# A nanobody against a HIRAN domain

A binder at this site had to cover exposed hydrophobic side chains set among lysines, acidic residues and polar backbone. Burying the former releases ordered water, but burying the latter carries a cost unless new partners replace that water. The target was a HIRAN domain-containing protein from Leucothrix arctica, possibly just one domain of it. All structures and outcomes here were computed, and none was tested by experiment.

Target sequence: MKEYFNFEIPENFRVYEKEFGIEGIQDKKDNFMKVLKKDAVVAFTLRADPTNPNDPNAIAIFAKRKGFFGQVERPIGYLPKKISSHILKTELLSFLMIRPRKLYIGDDNYIGFSFDILGRKDTFKQYKNAS

Starting nanobody: QVKLEESGGGLVQAGRSLRLSCAASEHLSSALALGWFRQAPGKERESVAVINRIFNSTSYADSVKGRFTISRDNAKKTLYLQMNSLKPEDTAVYYCAAQSFGGEDFDSWGQGTQVTVSS

A model of the two together, with the target as the first chain:
């Protein structure tokens, strides 16, 4: 299965980080399969994970499914370390959006999922300058 | 936030068809999901038909499968519900709804259009 997305960017938003691959999704395949179903509504959110023993700057991507059989919310992976570290320096995390770009599911259930980070146009200079 | 407005409701005999329209103030492609819901008097609002943009797929309530079809026209910014073989139990106020790209649930709703199916 291979799907490409080009959701329109909301008014006053722009791309902050372009088309990066989600990290650690292979270790969370069961969560992915429980949440990302064809017959359900799905949302994606970002959540800091400061208790992560391998990276105190980790930011998880959560997927939430809401459908006829109830609700499920699970982490499906992480932002790349450099992007997570940068976002936390900016203190803009709660204002950012995550935008799906490409979903690939291969023969051995290998999962590739890529996203953009979107943010407001009026905070883009603040975002870039923190790097 | 997209503004939504339903039209096409009315009184119709059982067995007949009706097509609902939902005009949107913004492009439908900015919505993560699109759907039709309905609420009969004294009952909770229920999902009727939903488009999932991640899988580009549709789902229907069991009570309407094979009779109702959701569709859209992006150029006209319009969502449709074709309702065939209508039954008295389909009587309800019908709402169109959208999930904003950043929303966790449906967060934009029309004001509704009444559909009444007489036996």

Numbering runs sequentially along each chain and follows no antibody scheme. Every change was in the nanobody, and each candidate was compared with its parent, the best design up to that point.

In the starting model, the binder's CDR2 loop placed I54 against target F5, F7, F44 and P100, and F55 against target M1, L36, K37, K38 and L103. CDR3 laid F101 across target F7, P10, M97 to P100 and L118, while its E104 and D105 formed salt bridges with target K64 and K66. CDR1 lay beside target F7 and E8.

## The rim of the interface

S59N/G102L was computed to be about neutral. In CDR2, S59 had rested against target D39; asparagine kept that contact and added a hydrogen bond to the backbone of target K38. In CDR3, G102 had only grazed target M97, whereas leucine packed against it and target P10. However, the neighboring binder F101 lost touch with target M97 and P100, so gains and losses may have canceled. The parent was kept.

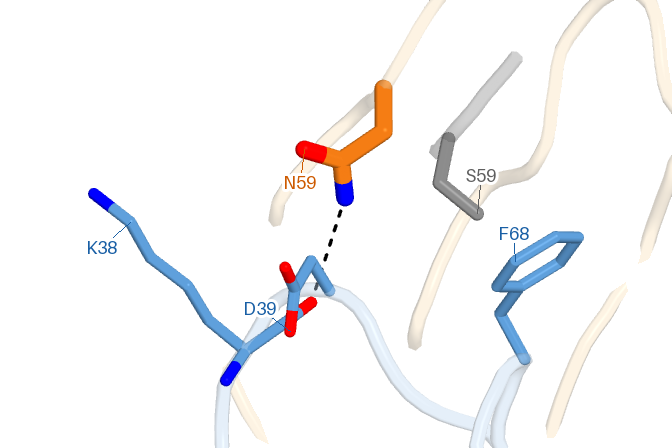
S59N beside target K38, D39 and F68, with the old side chain in gray, the new one in orange and target residues in blue. The close-ups each come from a single predicted structure, whose polar contacts are dashed; the text goes by what most predictions agree on, which may be fewer bonds.

S29E/G102P was predicted to weaken binding greatly, and it was dropped. No reliable docked structure emerged, so the new contacts were unknown. In CDR1, S29 had hydrogen-bonded to target E8, and glutamate would bring a like charge to that partner. Proline would stiffen CDR3 where glycine had allowed many backbone angles. Either could have been responsible.

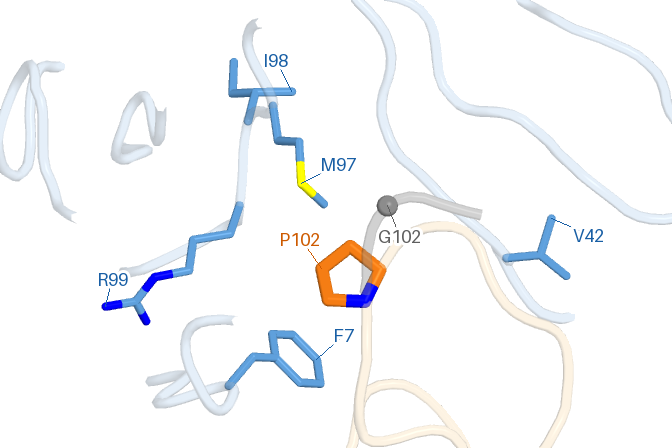
G102P with target F7, V42, M97, I98 and R99.

G103D/F106K was inferior by the score and was also discarded. This candidate could not be placed on the target with confidence. Both changes put charges into CDR3, where G103 had skimmed target A43 and F106 had packed on target V41. Those nonpolar side chains offer a charge nothing in exchange for its water, which plausibly explained the loss.

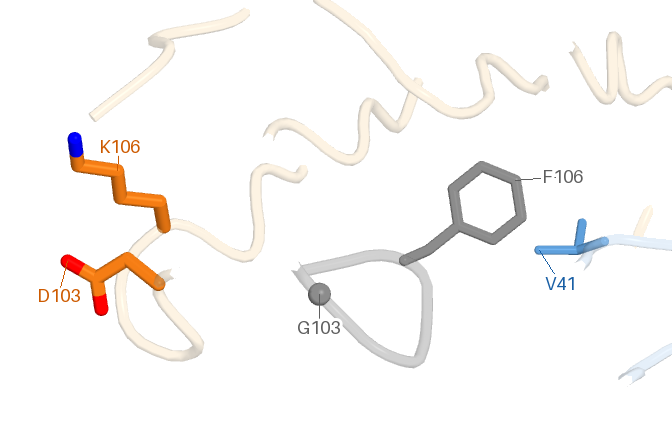
G103D/F106K laid onto the parent's pose, near target V41.

S29N/F106V was computed to be unfavorable, again with no dependable model of the complex. Asparagine can form hydrogen bonds, but perhaps not with the geometry that S29 had offered target E8. Valine kept position 106 hydrophobic, though with less reach toward target V41. The starting design remained the parent.

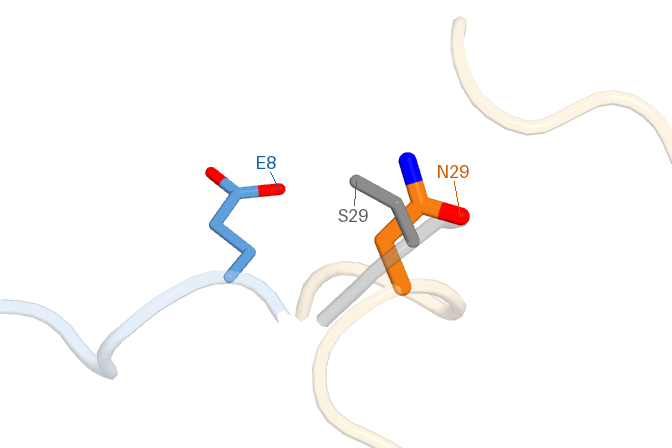
S29N next to target E8.

## CDR2 and the hydrophobic patch

S30K/F55L was predicted to strengthen binding and became the parent. In CDR1, S30 had hardly reached target E8, while lysine packed against it. The opposite charges may have helped, although no salt bridge appeared. In CDR2, leucine kept the phenylalanine's contacts with target M1, L36 and K37 but gave up K38 and L103. Next door, binder N56 gained a hydrogen bond to target E3, perhaps because the smaller residue let the loop settle differently. The gain could not be assigned to either change alone.

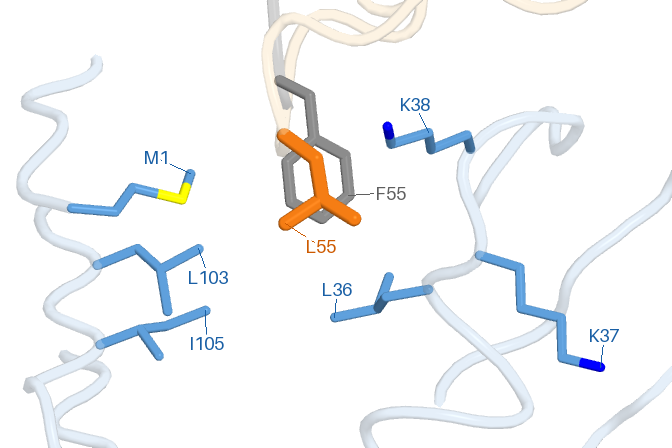
F55L among target M1, L36, K37, K38, L103 and I105.

K30Y/I54P was far inferior by the score and was not kept. Its placement on the target was too uncertain to yield contacts. Tyrosine removed the positive charge beside target E8. Proline replaced the isoleucine that had packed on target F5, F7, F44 and P100, and it would be expected both to cover that patch less well and to constrain CDR2.

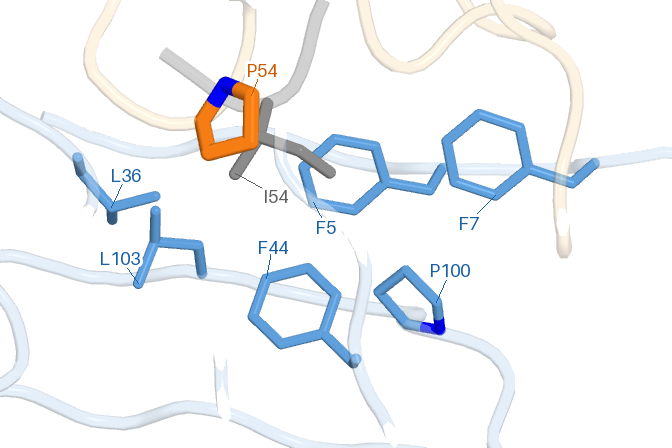
I54P with target F5, F7, L36, F44, P100 and L103.

For N52D/F106K, the computed effect was strongly unfavorable, and the parent stayed. There was no trustworthy complex to inspect. In CDR2, N52 had hydrogen-bonded to the backbone of target A40. Aspartate has nearly the same shape, but it is charged and lacks the amide group that can donate to a carbonyl. Lysine again replaced the ring that had covered target V41, so both changes were suspect.

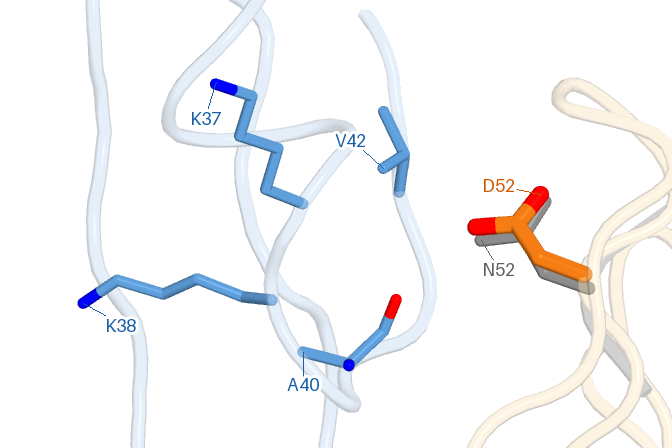
N52D near target K37, K38, A40 and V42.

A large weakening of binding was predicted for N52P/S59Y, which was set aside without a credible docked model. Proline could not reproduce the hydrogen bond from N52 to target A40. In this parent, S59 bonded to the backbone of target K38 and touched target D39 and F68. Tyrosine may have been too large for a space that had accepted serine and asparagine.

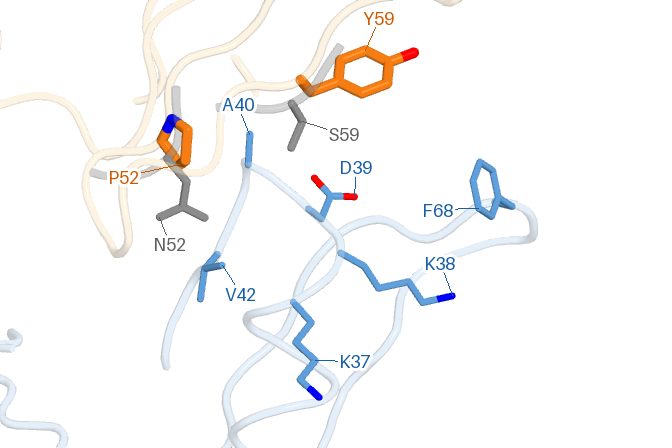
N52P/S59Y with target K37, K38, D39, A40, V42 and F68.

I54W/G103W proved much inferior by the score and was rejected. No binding arrangement was predicted with confidence. Tryptophan might seem a good match for target F5, F7 and F44, but isoleucine already lay against them, and a rigid double ring needs much more room. The other tryptophan replaced a glycine close to target A43. Crowding at either position was a reasonable inference.

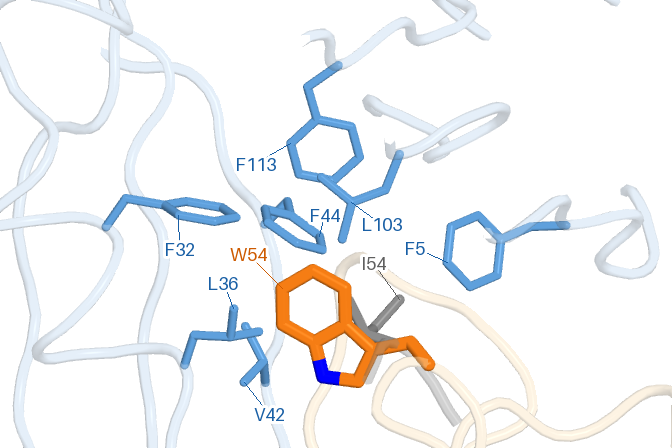
I54W among target F5, F32, L36, V42, F44, L103 and F113.

## Along the target from L36 to A43

S57T/G103A, which added a methyl group at each position, was computed to be favorable and was carried forward. In CDR2, S57 had packed on target K38, whereas threonine only brushed target L36, K37 and K38. Alanine in CDR3 made no lasting target contact, and binder N52 lost its hydrogen bond to target A40. The contacts did not explain the gain. Both new residues restrict the backbone more than the old ones, which may have steadied the loops.

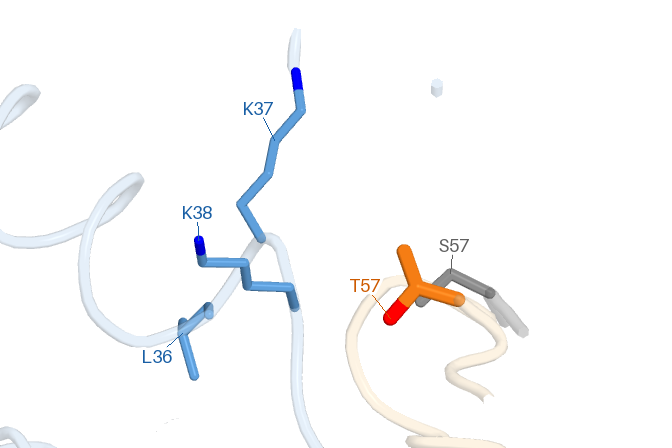
S57T beside target L36, K37 and K38.

Q99I/F101L, both in CDR3, was superior by the score and supplied the next parent. Binder Q99 had hydrogen-bonded to the backbone of target V42, and isoleucine packed against that valine instead. Leucine at 101 kept only target M97 and R99 from the phenylalanine's broad footprint. Elsewhere, binder V50 gained contact with target D39, and binder E104 with target A43. A less bulky CDR3 may have let the rest of the binder seat better, though the two changes were not separated.

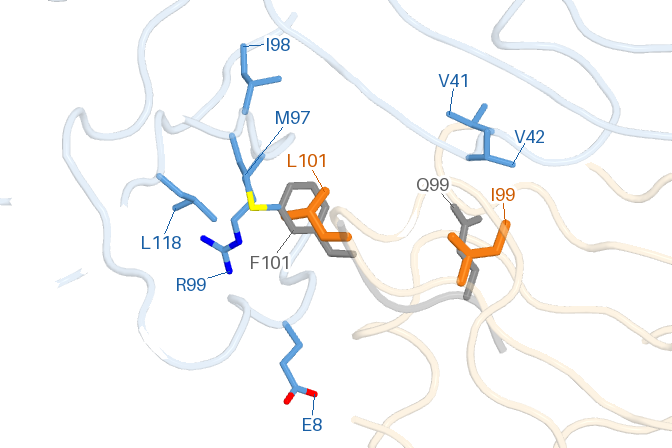
Q99I/F101L with target E8, V41, V42, M97, I98, R99 and L118.

N52Y/I54V was predicted to weaken binding and was not adopted. In this parent, N52 hydrogen-bonded to the backbone of target L36 and D39; tyrosine merely packed on target D39 and A40. Valine, a carbon shorter than isoleucine, retained target V41 and F44 but lost F5, F7 and P100. A new salt bridge between binder E104 and target K64, and a bond from binder T57 to the backbone of target D39, apparently did not compensate.

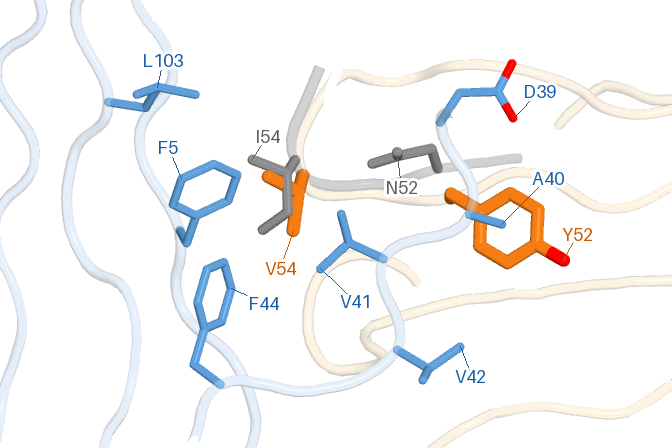
N52Y/I54V with target F5, D39, A40, V41, V42, F44 and L103.

K30S/N52D was computed to be highly unfavorable, leaving the parent in place. Binder K30 had packed on target E8 and shared a backbone-to-backbone hydrogen bond with it, while serine scarcely made contact. Aspartate lay against target A40 and V41 without the asparagine's backbone bonds. Every replacement of N52 had come in an inferior candidate, which suggested a need for its neutral amide, although each had been paired with another change.

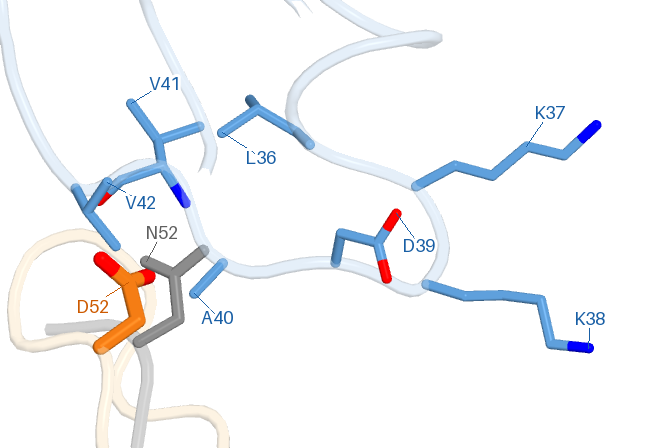
N52D with target L36, K37, K38, D39, A40, V41 and V42.

By the score, L55H/T57Y was far inferior, and it was discarded. Histidine kept target L36 but lost the leucine's contacts with target M1 and K37. Its polar ring probably suited this surface less well than leucine or phenylalanine. Tyrosine packed on target K37 in place of the hydrogen bond that T57 made to that residue's backbone in this parent. Binder K30 also lost its backbone bond to target E8, suggesting a wider shift.

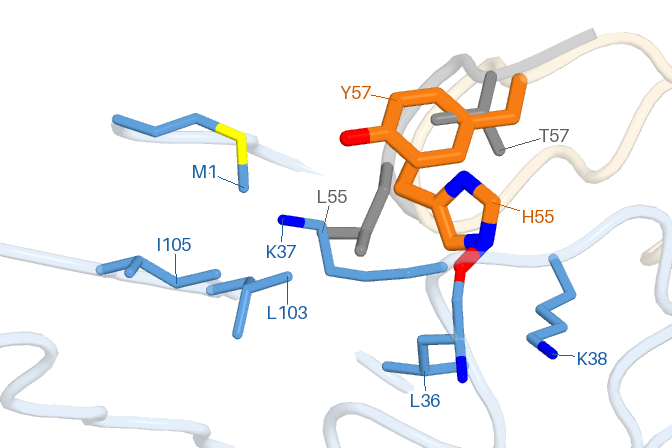
L55H/T57Y among target M1, L36, K37, K38, L103 and I105.

T57S/L101F, which restored two starting residues, was predicted to weaken binding sharply and was not retained. Serine lost the threonine's bond to the backbone of target K37. Phenylalanine spread beyond target M97 and R99 to regain F7, P10, I98, P100 and L118. Meanwhile, binder R53 left target F7, binder L32 left target V41, and binder K30 lost its backbone bond to target E8. A broader footprint for one residue may thus have cost the fit of others.

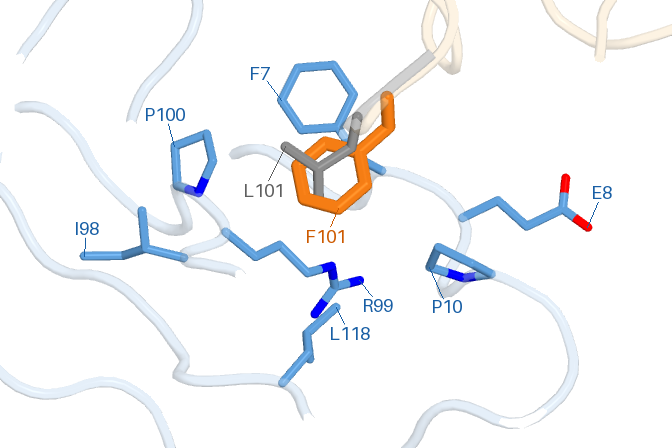
L101F with target F7, E8, P10, I98, R99, P100 and L118.

## What the target asks of a binder

The best design carried S30K/F55L/S57T/Q99I/F101L/G103A. It was far superior to the start by the score, and its interface was modelled with confidence.

Final nanobody: QVKLEESGGGLVQAGRSLRLSCAASEHLSKALALGWFRQAPGKERESVAVINRILNTTSYADSVKGRFTISRDNAKKTLYLQMNSLKPEDTAVYYCAAISLGAEDFDSWGQGTQVTVSS

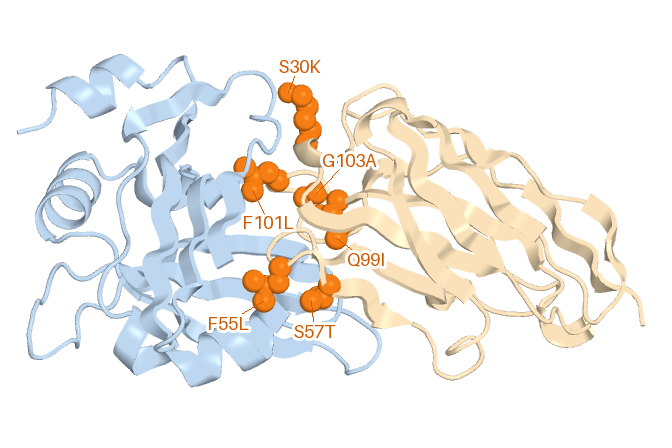
The whole final complex, with the target in pale blue, the binder in pale orange and side chains that differ from the start as orange spheres.

The predictions favored medium-sized aliphatic side chains on the target's hydrophobic surfaces. Binder I54, supported by L32, covered the patch around target F7, V41 and F44. Binder L55 lay on target M1, L36 and K37, binder I99 on target V42, and binder L101 on target M97 and R99.

Along the target backbone from L36 to D39, they favored compact, neutral hydrogen-bonding residues: binder N52, T57 and S59. At the edges, the preferred design placed K30 against target E8, N56 by target E3 and D105 opposite target K66. It also kept F106 beside target A40 and a small residue at binder position 103.

The predictions disfavored candidates with proline at binder positions 52, 54 or 102, added charge at 29, 52, 103 or 106, or large rings at 30, 52, 54, 57, 59 or 103. Shrinking I54 or F106, or making position 55 polar, also accompanied losses. Because the changes came in pairs, these preferences remained inferences, but together they favored the fit of the whole interface over the reach of any one side chain.